Editing a nanobody against a Paraburkholderia LprI-like protein

The target is a lysozyme inhibitor LprI-like N-terminal domain-containing protein from Paraburkholderia, and the sequence used here may be just one domain of it. The site of interest spans helices and adjoining loops, mixing hydrophobic, polar and charged side chains.

Target sequence: MLANCDANQMSLNFCAWRDRVVAEQKLQDVVEDKSAKFPSCKARLEKKIAGWKKRRDASCKKSAEVKYGGGSILPMEIAACQTAETDHMTKVVGSIRRCD

Starting nanobody (VHH): EVQLVESGGGVVQPGGSLRLSCAASGFTVSSSEMYWYRQAAGIERELIASIGRDGEIDYVDSVKGRFTISRDNSENTMYLQMNSLRAEDTGLYYCAKLHIRRSGSGYQLGIHLYWGQGTLVTVSS

Co-folded model of the target and the binder:
Amino acid sequence: MLANCDANQMSLNFCAWRDRVVAEQKLQDVVEDKSAKFPSCKARLEKKIAGWKKRRDASCKKSAEVKYGGGSILPMEIAACQTAETDHMTKVVGSIRRCD
Amino acid sequence: EVQLVESGGGVVQPGGSLRLSCAASGFTVSSSEMYWYRQAAGIERELIASIGRDGEIDYVDSVKGRFTISRDNSENTMYLQMNSLRAEDTGLYYCAKLHIRRSGSGYQLGIHLYWGQGTLVTVSS
Repeated sequence: MLANCDANQMSLNFCAWRDRVVAEQKLQDVVEDKSAKFPSCKARLEKKIAGWKKRRDASCKKSAEVKYGGGSILPMEIAACQTAETDHMTKVVGSIRRCD
Repeated sequence: EVQLVESGGGVVQPGGSLRLSCAASGFTVSSSEMYWYRQAAGIERELIASIGRDGEIDYVDSVKGRFTISRDNSENTMYLQMNSLRAEDTGLYYCAKLHIRRSGSGYQLGIHLYWGQGTLVTVSS
């Protein structure tokens, strides 16, 4: 486990990727909880998440490229953007009371 | 307050050399990831070199072998030694310092670069 995330760019990139993995697991947990509580919502929720994920990845890549142009900083910025979007979607899914 | 001041730019012939300086205040140059960027007219800023807190260095392919990033902690200054300069190296050169806002167990709330004002490098005959 990397203890010093800001030692260099490679470590920064790895820790940003790790943060995204943690955020994605949290979203998956909430999706599974809502699917269990509201079984009739499961298929729609899965479709919503799949579509959203494609848009997240495209938007974060474009945003990072505009912000920083290119280079070794990009993986860090893309992962940080994906984490923020994923945390937001976790809140959205967590507030679901009915099938849209 | 964080400040970065670039100097050392100028006009040079192809094949020539320049040394750029980035004088830092408000932090120590060895305390964060630092970068050199360049911007040619009509193009977005391009990251060209980085140096980490641990001294690990990375370059983009277009400058590898010609440019050398370094720092001098006693002068609190980062440098870019540019050799074998080419016309395509013409542009405004910036140094930058990484700042990361964090929340909780290492979640990153945002990434921000502090920028200098830039120093102009012109490679022409």

Residues are numbered sequentially along each chain, not by an antibody scheme. Every structure and binding outcome here is predicted, not measured. Each mutant is made from the running best and compared with it, beginning with the starting design, which has no reliable placement on the target.

The first mutant carries I100V in CDR3, where the isoleucine has no contacts that can be trusted. Once I100V is scored, the verdict is a predicted loss. The mutant has no reliable placement either, so contacts cannot explain the result. I100 stays.

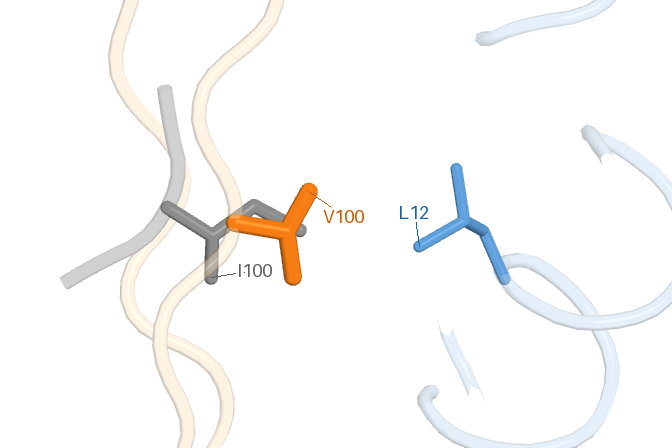
The binder's I100V edit near target L12, with the old side chain in gray, the new one in orange and target residues in blue. Throughout, dashed lines are the polar contacts of just the one model drawn; the discussion ignores those that don't recur across predictions.

R102Y swaps a CDR3 arginine, likewise without dependable contacts, for an uncharged aromatic residue. Looking at R102Y, the predicted binding verdict is strongly favorable. The nanobody now settles on the target, although Y102 itself makes no consistent contact with it. The benefit may be indirect, perhaps through the shape of CDR3. This mutant becomes the running best.

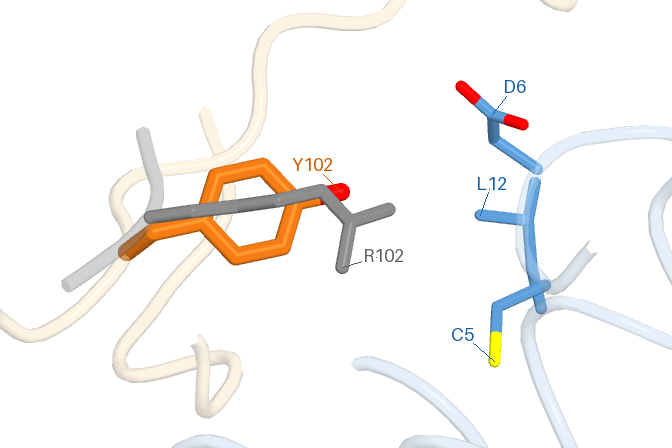
R102Y with target residues C5, D6 and L12.

Y35P replaces a CDR1 tyrosine that hydrogen-bonds to target Q9 and rests against both Q9 and I73. In silico, Y35P should sharply lower affinity for the target. No convincing complex remains. Proline lacks the aromatic ring and hydroxyl, and it may also distort the nanobody's backbone. Y35 is kept.

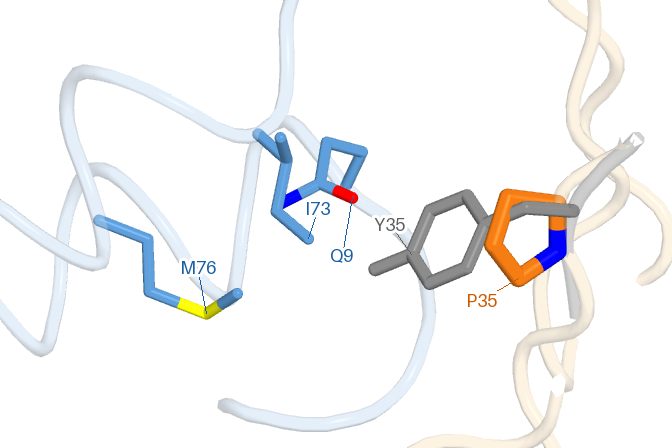
Y35P laid onto the earlier design's pose, with target Q9, I73 and M76.

Y107E puts glutamate in place of a CDR3 tyrosine lying against target D19 and V22. Scoring Y107E returns a large predicted loss. The nanobody no longer docks reliably, plausibly because the new negative charge is repelled by target D19. The edit is dropped.

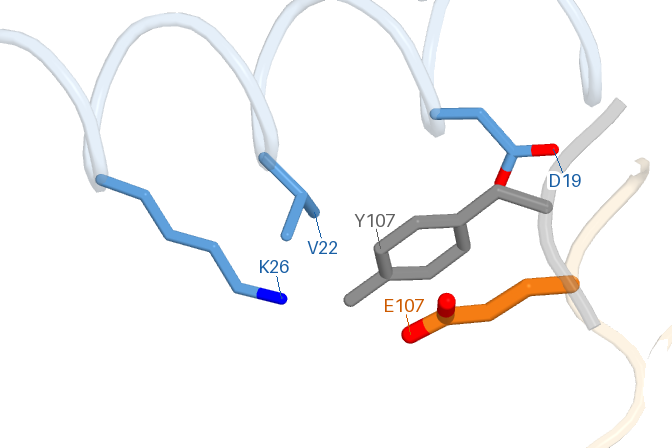
Y107E laid onto the earlier design's pose, with target D19, V22 and K26.

Q108I changes a CDR3 glutamine that hydrogen-bonds to the backbone of target L12, touches A16 and bonds to D19 through its own backbone. For Q108I, the computed binding verdict is favorable. Isoleucine keeps the backbone bond and sits against target C15 as well as A16, a nonpolar patch that probably suits it better than an amide. Elsewhere, binder R53 gains contact with target A7, and binder I100 with target L12. Binder Y35 loses its packing against target Q9, and binder I111 its backbone hydrogen bonds to target Y68 and E77. Q108I joins the running best.

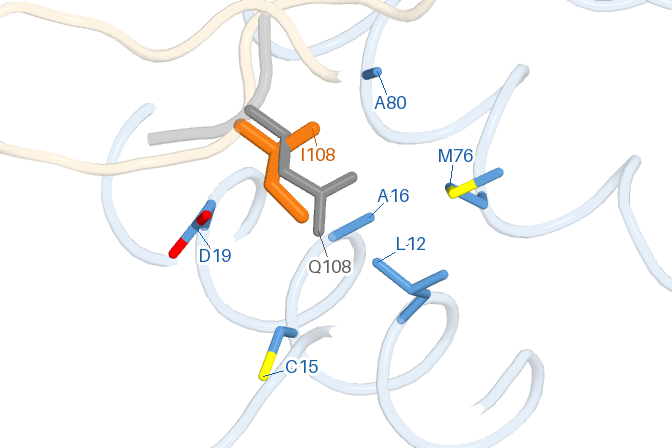
Q108I with target L12, C15, A16, D19, M76 and A80.

R53Y alters a CDR2 arginine that forms a salt bridge with target D6, hydrogen-bonds to N4, lies along D6 and A7, and pairs backbone to backbone with A7. In silico, R53Y should greatly weaken binding. The mutant has no trustworthy pose, likely because tyrosine cannot supply the positive charge that complements target D6. R53 stays.

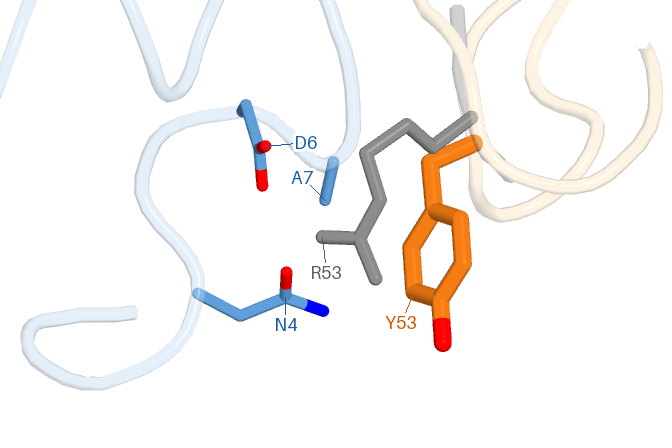
R53Y with target N4, D6 and A7.

L113S substitutes serine for a CDR3 leucine nestled against target Y68 and I73. When L113S is scored, the verdict is a large predicted loss. The nanobody's placement becomes uncertain. A small polar side chain probably cannot cover this hydrophobic surface, and L113 is retained.

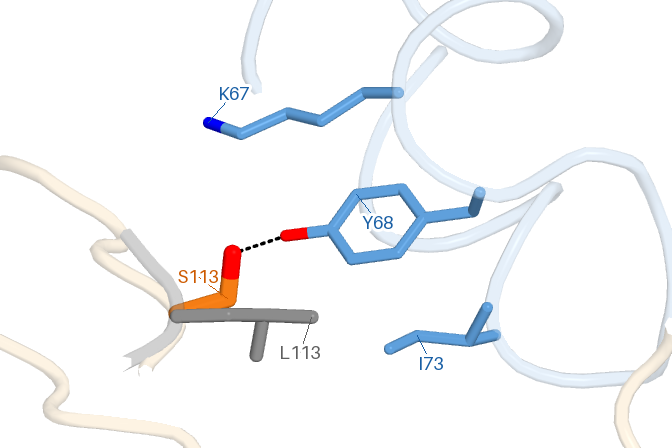
L113S with target K67, Y68 and I73.

S50T adds a methyl group to a CDR2 serine that only grazes target S72. Looking at S50T, the predicted binding verdict is neutral. Threonine brushes target Q9 as well as S72, apparently too lightly to matter. The running best keeps serine.

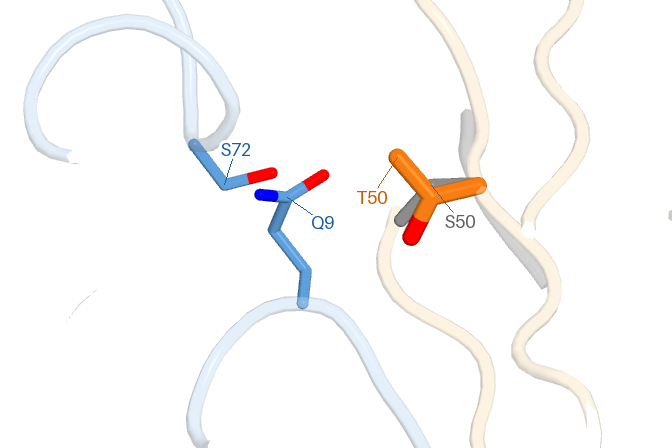
S50T with target Q9 and S72.

I111L moves the branch point of a CDR3 side chain that contacts target Y68, I73, M76 and E77. In silico, I111L should leave affinity about the same. Leucine meets the same residues and adds a backbone hydrogen bond to target Y68, while binder L98 loses contact with target L12. This spot seems to accept either aliphatic shape. The edit is not carried forward.

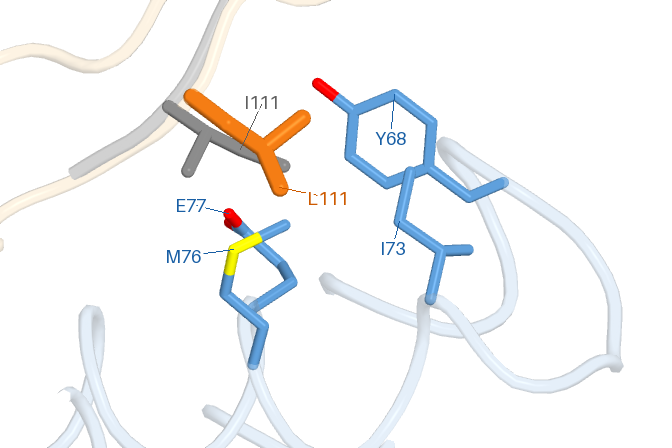
I111L with target Y68, I73, M76 and E77.

G110F places an aromatic ring on a CDR3 glycine that just skims target A80. Scoring G110F gives a large predicted loss. Phenylalanine finds no lasting contact, binder I108 parts from target C15, and binder I111 loses its packing against target Y68 and I73. The loop may need glycine's small size or backbone freedom to seat these neighbors. G110 stays.

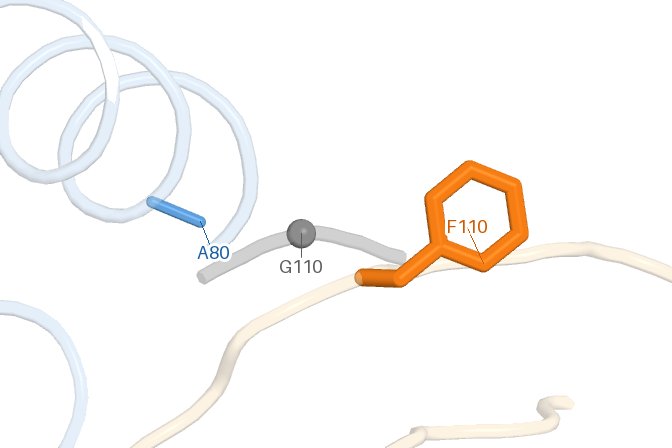
G110F with target A80.

Y107A trims the CDR3 tyrosine, which in the running best lies against target D19 and T83, to a methyl group. For Y107A, the modelled binding verdict is favorable. Alanine still touches target D19, though not T83. Binder I111 gains a backbone hydrogen bond to target Y68, and binder L98 loses contact with target L12. The ring thus appears dispensable, which suggests that glutamate's trouble here is its charge, while a small neutral residue may let the loop settle better. Y107A enters the running best.

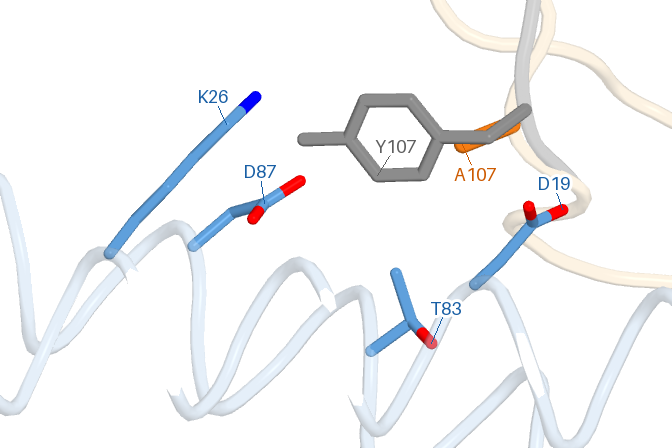
Y107A with target D19, K26, T83 and D87.

I108L exchanges isomers at the CDR3 position that sits against target C15 and A16 and bonds through its backbone to D19. In silico, I108L should lower affinity substantially. Leucine preserves all those contacts, but neighboring binder L109 loses its hold on target T83 and A84. Hydrophobicity alone therefore seems insufficient to explain isoleucine's advantage over glutamine, and its branching close to the backbone may help position the loop. I108 is kept.

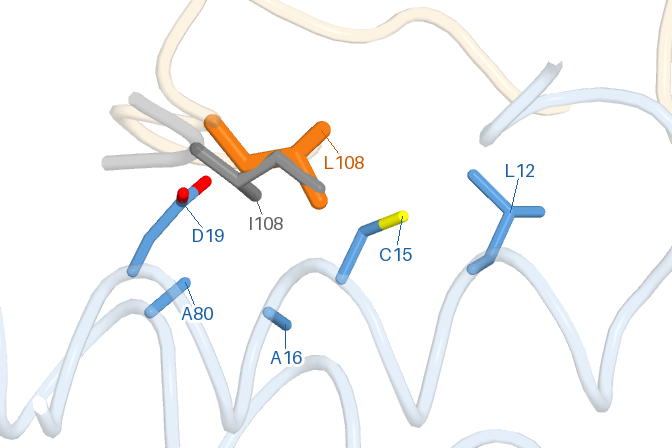
I108L with target L12, C15, A16, D19 and A80.

L109Q introduces an amide where a CDR3 leucine rests on target T83 and A84. With L109Q scored, the predicted verdict is neutral. Glutamine keeps the contact with target A84, gives up T83 and hydrogen-bonds to D87, so a polar interaction may offset the lost packing. The running best retains L109.

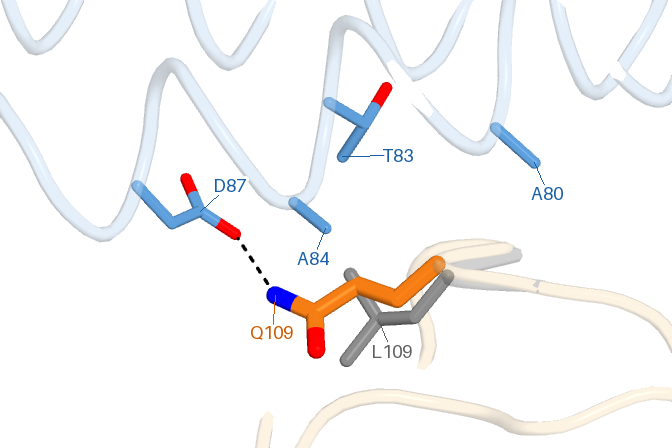
L109Q with target A80, T83, A84 and D87.

I57T and I111V come together in one mutant. I57, in CDR2, has no persistent target contact, whereas I111 touches target Y68, I73, M76 and E77 and bonds through its backbone to Y68. Looking at the pair, the predicted binding verdict is favorable. T57 also lacks a persistent contact. V111 keeps target Y68, M76 and E77, lets go of I73, and shifts its backbone hydrogen bond to K67. The shorter side chain may let the loop sit differently, but neither edit is tested alone, so neither can take the credit. Both pass into the running best.

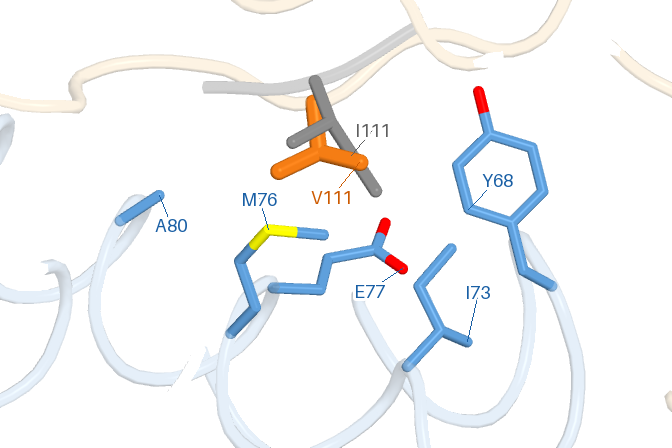
I111V with target Y68, I73, M76, E77 and A80.

L113V shortens the CDR3 leucine that lies against target Y68 and I73 and now also makes a backbone hydrogen bond to Y68. In silico, L113V should reduce affinity steeply. No dependable binding arrangement survives. Since nonpolar valine and polar serine both fare badly, this position probably needs leucine's reach and shape as well as its hydrophobicity. L113 stays.

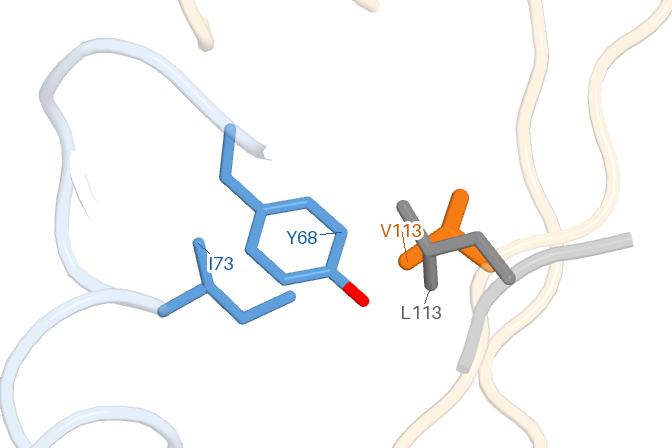
L113V with target Y68 and I73.

E56S and G110K are also made together. E56, in CDR2, leans on target N8, and G110 lightly touches target A80. Scoring the pair yields a large predicted loss. S56 only brushes target N8, and K110 makes no more than glancing contact with A80. The result fits the idea that position 110 tolerates bulk poorly, but the reduced contact at position 56 could also contribute. Neither edit is kept.

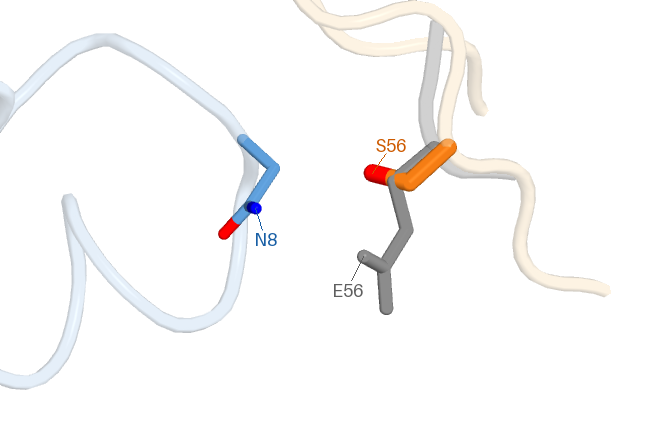
E56S with target N8.

The best design overall carries I57T, R102Y, Y107A, Q108I and I111V. It is predicted to bind far better than the start, and its interface is modelled with confidence.

Final sequence: EVQLVESGGGVVQPGGSLRLSCAASGFTVSSSEMYWYRQAAGIERELIASIGRDGETDYVDSVKGRFTISRDNSENTMYLQMNSLRAEDTGLYYCAKLHIRYSGSGAILGVHLYWGQGTLVTVSS

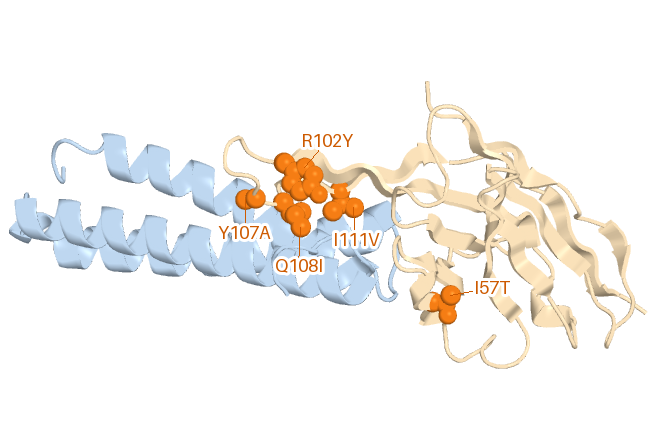
The whole final complex, with the target in pale blue, the binder in pale orange and the side chains that differ from the start as orange spheres.

Against this target, the predictions favor a CDR3 that lays well-fitted aliphatic side chains on the helices. That means isoleucine at binder position 108 against target C15 and A16, and leucine at 113 against target Y68 and I73. Position 111, facing target Y68, M76 and E77, is more forgiving: isoleucine and leucine are comparable, and valine does well in company with T57. Position 109 accepts leucine or glutamine, and position 50 in CDR2 serine or threonine. The models also prefer a small neutral residue at 107, glycine at 110 and tyrosine over arginine at 102, so residues with little direct contact deserve attention too.

Around the target's N-terminal loop, the predictions favor polar partners, notably a positively charged R53 on the binder opposite target D6, with binder Y35 nearby bridging target Q9 and I73. Binder E33, D54 and E56 also meet target N8, while binder Y37, L47, L98 and W115 line the stretch from target Y68 to M76, though none of these is tested individually. The changes to avoid, by these predictions, are a negative charge at 107 near target D19, bulk at 110, proline at 35, loss of the salt bridge at 53, a shorter side chain at 113, and even the seemingly mild swap to leucine at 108.